The target is an acyl-coenzyme A thioesterase 13-like protein from Rhagoletis zephyria, possibly a single domain of it: MQIHFKAAPEHLNRGGFLHGGFTATIVDIVTTYALMSQPCQPGVSVDLHVTYLKAAKEGDDIFVAANTLRTGKKLAFIECVLQKHDGTIIVKGCQTKFIDL

The starting binder is a nanobody of 124 residues: QVQLQESGGGLVQAGDSLRLSCAASGRTSSLQIAGWFRQAPGKEREFVAGINLRFGLAHYADFVKGRFTISRDNVKNTVYLQMNSLKPEDTAVYYCAAAGEDGKYAREEDYDYWGQGTQVTVSS

Computed backbone of the complex, before any changes:
Amino acid sequence: MQIHFKAAPEHLNRGGFLHGGFTATIVDIVTTYALMSQPCQPGVSVDLHVTYLKAAKEGDDIFVAANTLRTGKKLAFIECVLQKHDGTIIVKGCQTKFIDL
Amino acid sequence: QVQLQESGGGLVQAGDSLRLSCAASGRTSSLQIAGWFRQAPGKEREFVAGINLRFGLAHYADFVKGRFTISRDNVKNTVYLQMNSLKPEDTAVYYCAAAGEDGKYAREEDYDYWGQGTQVTVSS
Repeated sequence: MQIHFKAAPEHLNRGGFLHGGFTATIVDIVTTYALMSQPCQPGVSVDLHVTYLKAAKEGDDIFVAANTLRTGKKLAFIECVLQKHDGTIIVKGCQTKFIDL
Repeated sequence: QVQLQESGGGLVQAGDSLRLSCAASGRTSSLQIAGWFRQAPGKEREFVAGINLRFGLAHYADFVKGRFTISRDNVKNTVYLQMNSLKPEDTAVYYCAAAGEDGKYAREEDYDYWGQGTQVTVSS
């Protein structure tokens, strides 16, 4: 599962880098998208882990790759990576979802 | 309550580019996602690209391979599909679609509103 967006002023903090809260929201959304690429309920978040590795600036093309690692009866585990167009990893994320609803 | 109108289709040569537009009217503030589908003669309609309208998060079918770009202009309530490096197998009717529910939506059943389609023909 791959998602793309261009970093825009509304995504940035006052230092001109991707806002940490916005980035966590992207991780949540895109990991949920990856889970729902299968006939699976979106579930509810159990945990969300975001590692901020490098900055990104306005105008950067950001690619988000997300993969479901495992889907059990009660829990699903999804990871994602945010990269610039040159392959630079800027964020790593993962989420655990409760899907037994 | 939402109407979608595609434009920008036509006849082009292989390797050319086209830009499709989808104008939304009516109760557009309820829309959360938009997408493009295509249907070649005798085939089922297939997903091309989708976009989350709030954050501009775009996703693509595997066959796109970086040739197409979906974008949106929330001021004009318009979604675009920029199609580059067109191939004869891209010949199809292209449909715009939109929905009020957020999520990853590559399936026809996830979309509430549909346009009438615009023909794209790519000759060799």

Residues are numbered sequentially along each chain, not by an antibody scheme. All structures and binding effects here are computed predictions, not measurements.

The site combines a target strand, Met1 to Phe5, with a helical surface bearing Phe22, Thr25, Ile26, Ile29, Val30, Tyr33, Met36 and Ser37. In the binder's CDR2 loop, Phe55 and Leu57 rest on this largely nonpolar surface, while Ala58 and His59 lie along the strand. The binder's Asn52 (CDR2) and Asp102 (CDR3) both hydrogen-bond to target Tyr33. Each step mutates the best binder so far, called the reference, and is compared with it.

Suppose we make K104P and R107Y together in CDR3. Would that be an upgrade for binding?

Result: Yes, a predicted upgrade, and this becomes the reference. Lys104 only grazes target Ser37, whereas Pro104 packs against target Met36. Arg107 has no steady contact, and Tyr107 just reaches Ser37. Proline may help by stiffening the loop and offering methionine a nonpolar ring, but neither mutation can be credited alone.

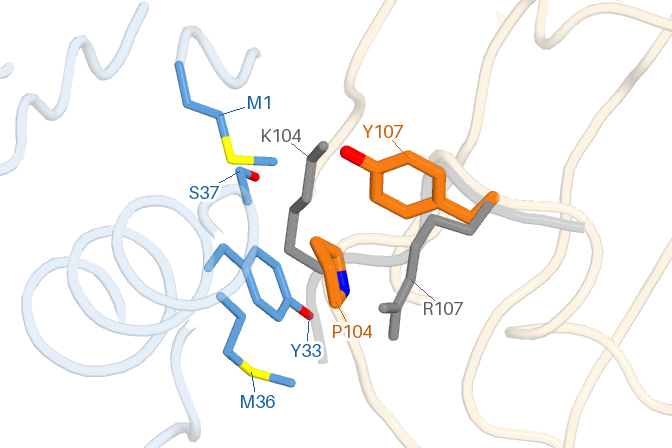
K104P and R107Y near target Met1, Tyr33, Met36 and Ser37, with old side chains gray, new ones orange and target residues blue. The close-ups each come from a single predicted structure, whose polar contacts are dashed; the text counts only contacts that most of the models share.

Should we worry about L57I in CDR2?

Result: Yes, binding is predicted to worsen sharply. Leu57 nestles among target Ile3, Phe5, Ile26 and Ile29, but the isoleucine variant has no reliable docked position. The two side chains are equally large and greasy, so shape probably matters: isoleucine branches closer to the backbone.

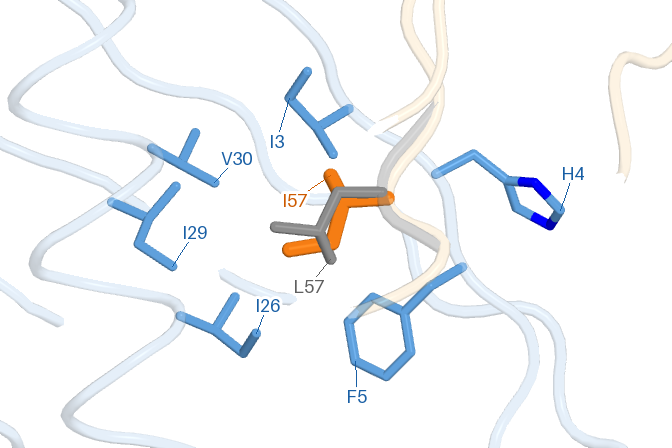
L57I overlaid on the reference pose, with target Ile3, Phe5, Ile26 and Ile29.

True or false: would the CDR3 variant D102Q outperform the reference?

Result: False, it is predicted to underperform. Asp102 hydrogen-bonds to target Tyr33 and packs against it, while glutamine makes only glancing contact. A short carboxylate seems better placed to accept a bond from the tyrosine hydroxyl than a longer, neutral amide.

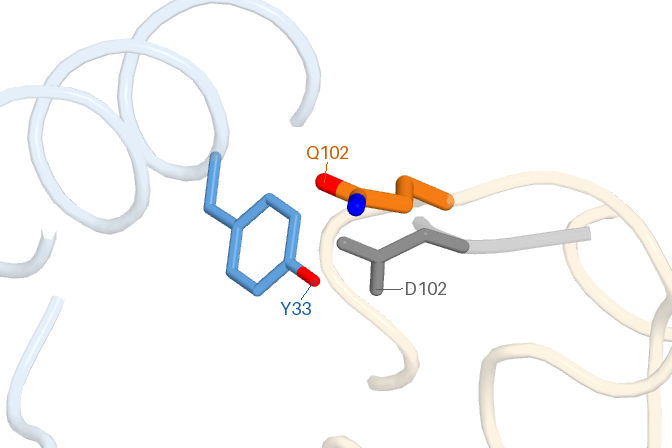
D102Q beside target Tyr33.

How does predicted affinity change with A58L in CDR2?

Result: It holds steady, and the reference stays. Ala58 forms a backbone-to-backbone hydrogen bond with target His4. Leucine keeps that bond and adds packing against His4, but the extra nonpolar contact apparently earns little.

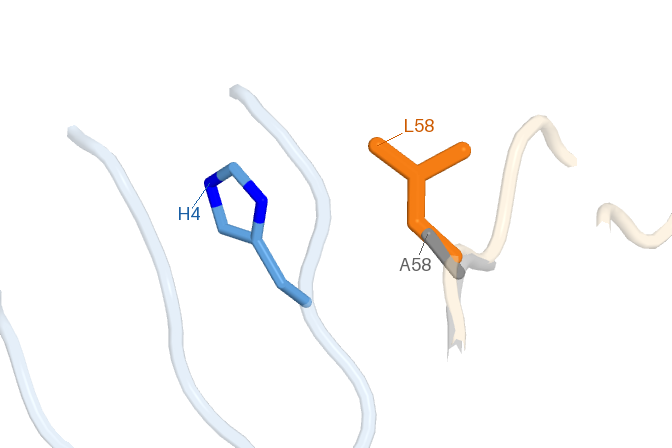
A58L beside target His4.

Which label fits P104E in CDR3: beneficial, detrimental or neutral?

Result: Detrimental, by a large predicted margin. Pro104 packs on target Met36, and with glutamate the model cannot place the binder confidently. Losing the rigid ring and bringing a negative charge near methionine could both contribute.

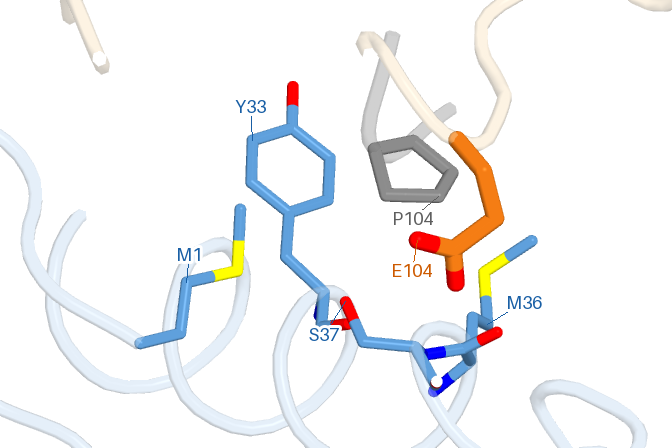
P104E overlaid on the reference pose, near target Tyr33, Met36 and Ser37.

Would F55Q in CDR2, combined with G103V in CDR3, hurt the binder's hold on the target?

Result: Yes, it is predicted to hurt badly, leaving no convincing complex. In the reference, Phe55 covers target Phe22, Thr25, Ile26 and Ile29, and Gly103 brushes target Tyr33 and Met36. Glutamine removes an aromatic face and valine restricts a flexible backbone, but this step cannot separate their effects.

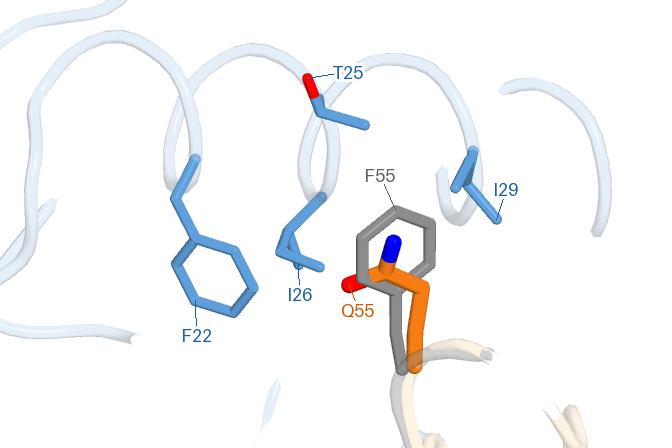
F55Q overlaid on the reference pose, with target Phe22, Thr25, Ile26 and Ile29.

Suppose we swap in P104D. Would binding improve?

Result: No, this is a large predicted downgrade. The proline that meets target Met36 is gone, and no dependable binding mode emerges. Both acids fare poorly, although the starting design docks with lysine here, so negative charge may be a particular problem.

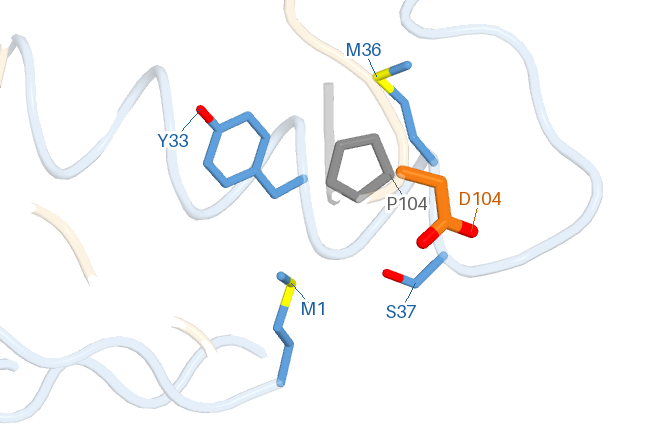
P104D overlaid on the reference pose, near target Tyr33, Met36 and Ser37.

Is A58V a cause for concern?

Result: No, it seems to leave predicted binding alone, and it is not kept. Like leucine, valine preserves the backbone bond to target His4 and adds packing there. Elsewhere, binder Tyr107 settles against target Ser37 while binder His59 loses contact with target Met1, with no net benefit.

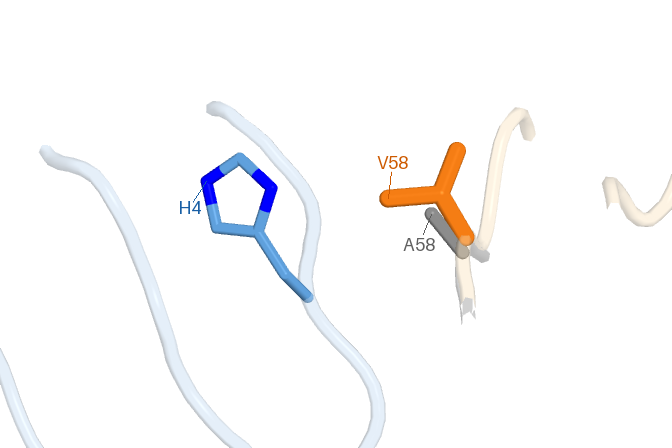
A58V beside target His4.

True or false: would D102I with P104L beat the reference?

Result: False, it is predicted to fall far short, and its placement becomes uncertain. Isoleucine cannot make Asp102's hydrogen bond to target Tyr33, and leucine replaces the ring that lies against target Met36. Either loss could be responsible, and added hydrophobicity does not compensate.

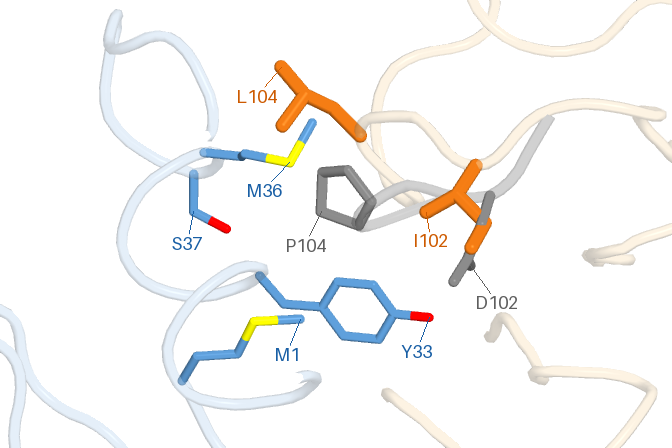
D102I and P104L overlaid on the reference pose, near target Tyr33 and Met36.

What happens to predicted affinity with F55A?

Result: It falls steeply, and no trustworthy arrangement is found. A methyl group cannot span target Phe22, Thr25, Ile26 and Ile29 as the phenyl ring does. Because this mutation comes alone, it points to Phe55 as an anchor.

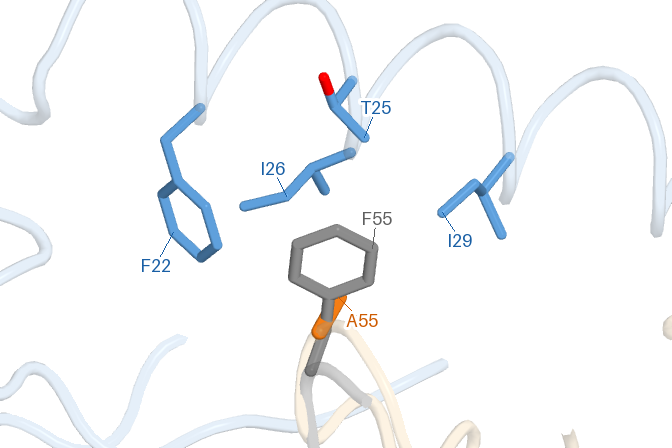
F55A with target Phe22, Thr25, Ile26 and Ile29.

Is Y105W in CDR3 beneficial, detrimental or neutral?

Result: Neutral in the prediction, so tyrosine stays. Both rings pack against target Ile3 and Tyr33, suggesting room for either aromatic. Binder Pro104 gains contact with target Ser37, while binder His59 loses its contact with target Met1.

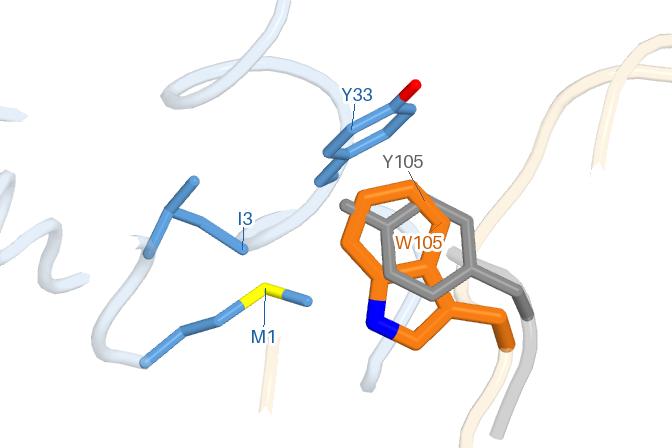
Y105W with target Met1, Ile3 and Tyr33.

Would pairing L57D with Y105W weaken binding?

Result: Yes, a severe loss is predicted, with no credible docking. Y105W is neutral alone, so L57D is the likely cause. It would put a carboxylate where leucine meets target Ile3, Phe5, Ile26 and Ile29, whose side chains offer a charge no partner.

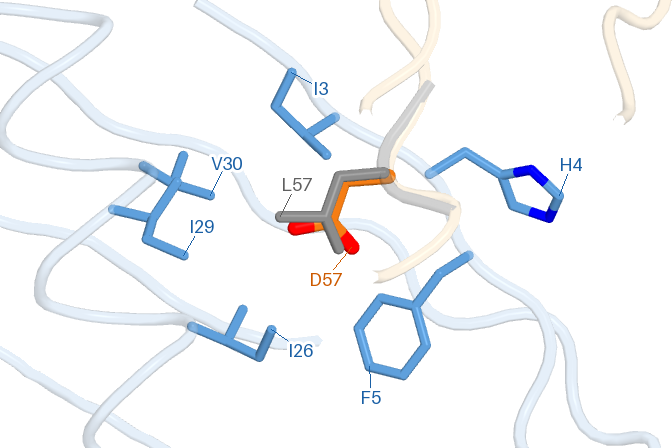
L57D overlaid on the reference pose, with target Ile3, Phe5, Ile26 and Ile29.

Suppose we introduce L57W. Would that be an upgrade?

Result: No, it is a major predicted downgrade, and the model finds no settled fit. Tryptophan is hydrophobic, but its double ring is probably too bulky for the space leucine occupies between the target's strand and helix.

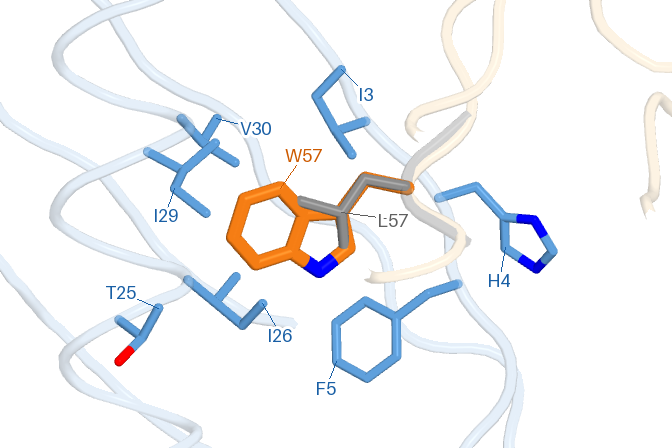
L57W overlaid on the reference pose, with target Ile3, Phe5, Thr25, Ile26 and Ile29.

Should A58F make us uneasy?

Result: Yes, binding is predicted to worsen. Phenylalanine retains the backbone bond to target His4 and packs against that residue, just as the neutral leucine and valine do. The contacts do not explain the drop, though the larger ring may be awkward to accommodate.

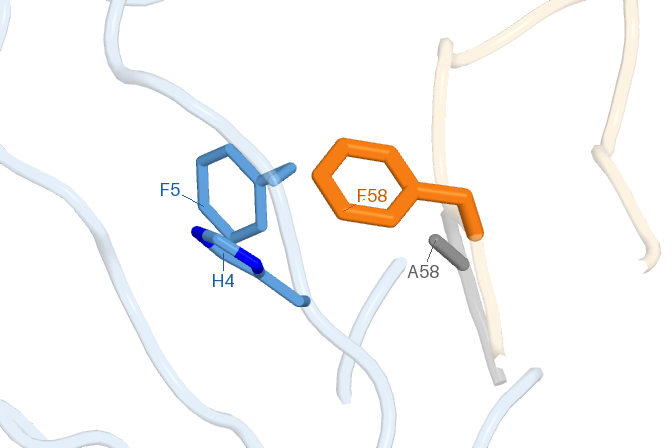
A58F beside target His4 and Phe5.

True or false: would L57G bind better than the reference?

Result: False, it is predicted to do far worse, without a well-defined complex. Glycine leaves no side chain to meet target Ile3, Phe5, Ile26 and Ile29, and may loosen the loop too. Smaller, larger, charged and differently branched replacements all point to a close fit for leucine.

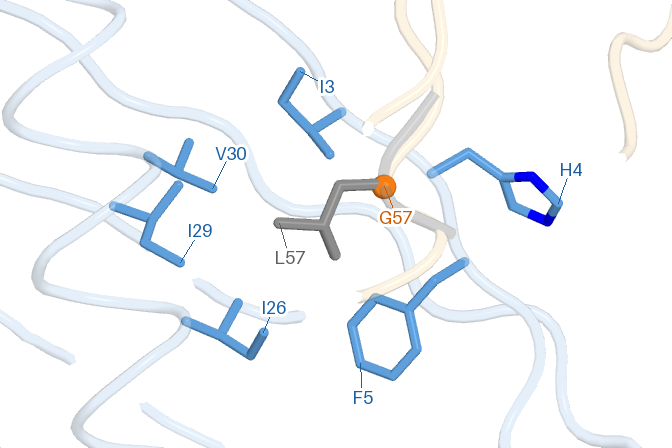
L57G overlaid on the reference pose, with target Ile3, Phe5, Ile26 and Ile29.

How does predicted affinity respond to G103E?

Result: It falls. Glycine and glutamate both merely skim target Tyr33 and Met36, so the contacts give no clear reason. The loop may need glycine's flexibility, or dislike another acid next to binder Asp102.

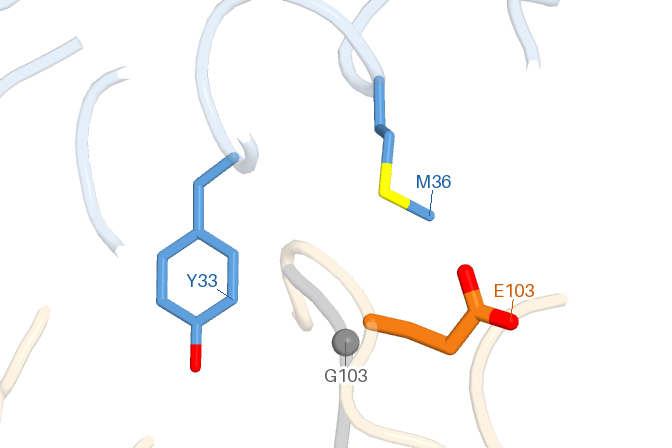
G103E near target Tyr33 and Met36.

Which label suits A58T: beneficial, detrimental or neutral?

Result: Beneficial in the prediction, and it joins the reference. Threonine keeps the backbone bond to target His4 and adds hydrogen bonds to both that residue's backbone and its side chain. Binder Tyr107 also packs on target Ser37 and bonds to its backbone. Valine has nearly the same shape and brings no gain, so the hydroxyl probably makes the difference.

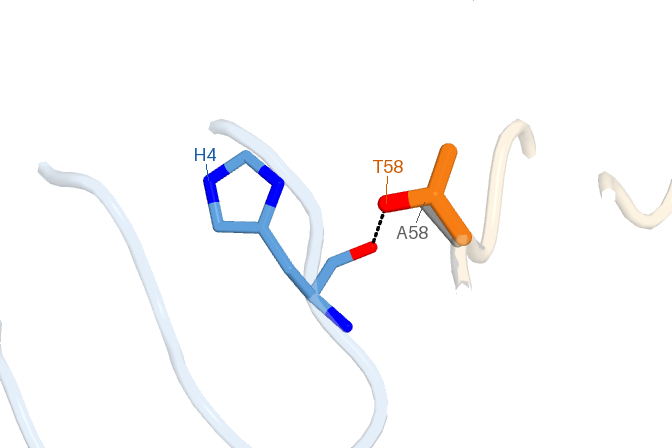
A58T beside target His4.

Would F55N hurt binding?

Result: Yes, it is predicted to hurt greatly, and the docking is no longer reliable. Phe55 lies on target Phe22, Thr25 and Ile29 in this reference, and a small polar amide is a poor cover for that patch. Together with alanine, this suggests a need for a large nonpolar surface.

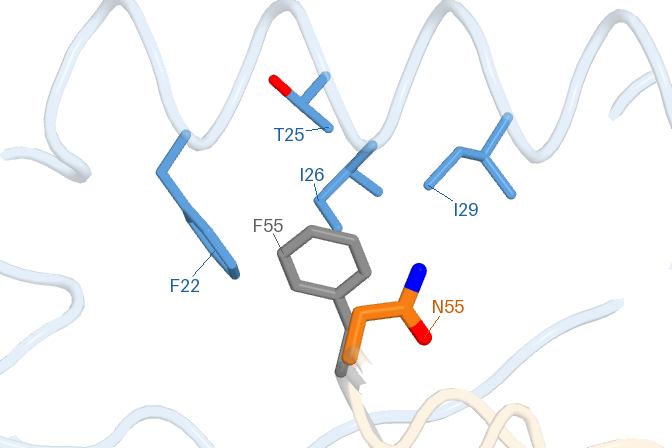
F55N overlaid on the reference pose, with target Phe22, Thr25, Ile26 and Ile29.

Suppose we make D110N in CDR3. Would that be an upgrade?

Result: Yes, a predicted upgrade, and it is kept. Neither Asp110 nor Asn110 touches the target steadily. Elsewhere, binder Leu57 regains packing on target Ile29 and binder Tyr105 gains a hydrogen bond to target Tyr33, while binder Tyr107 loses its bond to the target's Ser37 backbone. The effect looks indirect, perhaps a resettling of the loop once a charge is removed.

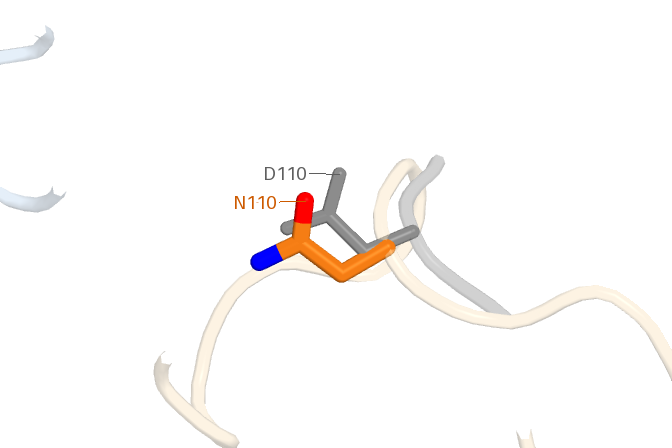
D110N, with no target residue close enough to be drawn.

The best design carries A58T, K104P, R107Y and D110N. It is predicted to bind far better than the starting nanobody, and its interface is modelled with confidence.

Its sequence is: QVQLQESGGGLVQAGDSLRLSCAASGRTSSLQIAGWFRQAPGKEREFVAGINLRFGLTHYADFVKGRFTISRDNVKNTVYLQMNSLKPEDTAVYYCAAAGEDGPYAYEENYDYWGQGTQVTVSS

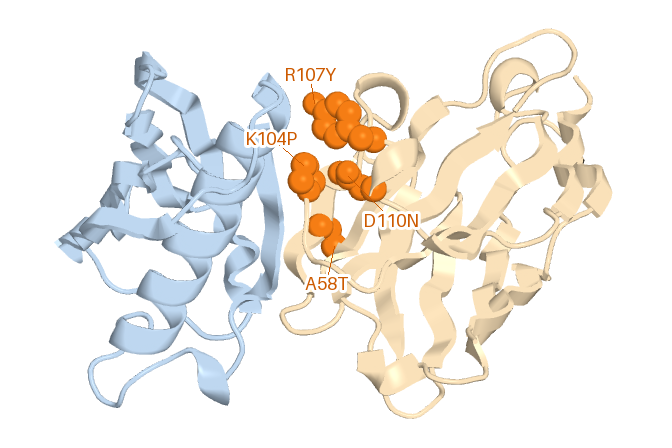
The whole final complex, with the target pale blue, the binder pale orange and side chains that differ from the start as orange spheres.

For this target, the predictions favor two hydrophobic anchors in CDR2. Binder Phe55 spreads an aromatic ring over target Phe22, Thr25, Ile26 and Ile29, and binder Leu57 fits among target Ile3, Phe5, Ile26 and Ile29. Along the target strand, they favor a small hydrogen-bonding side chain at binder position 58, where threonine bonds to the His4 backbone. Binder His59 supports it by bonding to the target's Gln2 backbone and packing on Ile3.

Target Tyr33 is the polar hub, with hydrogen bonds to binder Asn52, Asp102 and Tyr105. Around it, the predictions favor aspartate at binder position 102, glycine at 103 and an aromatic ring at 105. They also favor the pairing of binder Pro104, against target Tyr33 and Met36, with Tyr107, against target Ser37, and a neutral asparagine over aspartate at 110, outside the contact surface.

The changes to avoid, by these predictions, are small or polar side chains at binder position 55, any of the tested departures from leucine at 57, phenylalanine at 58, glutamine at 102, glutamate at 103 and either acid at 104.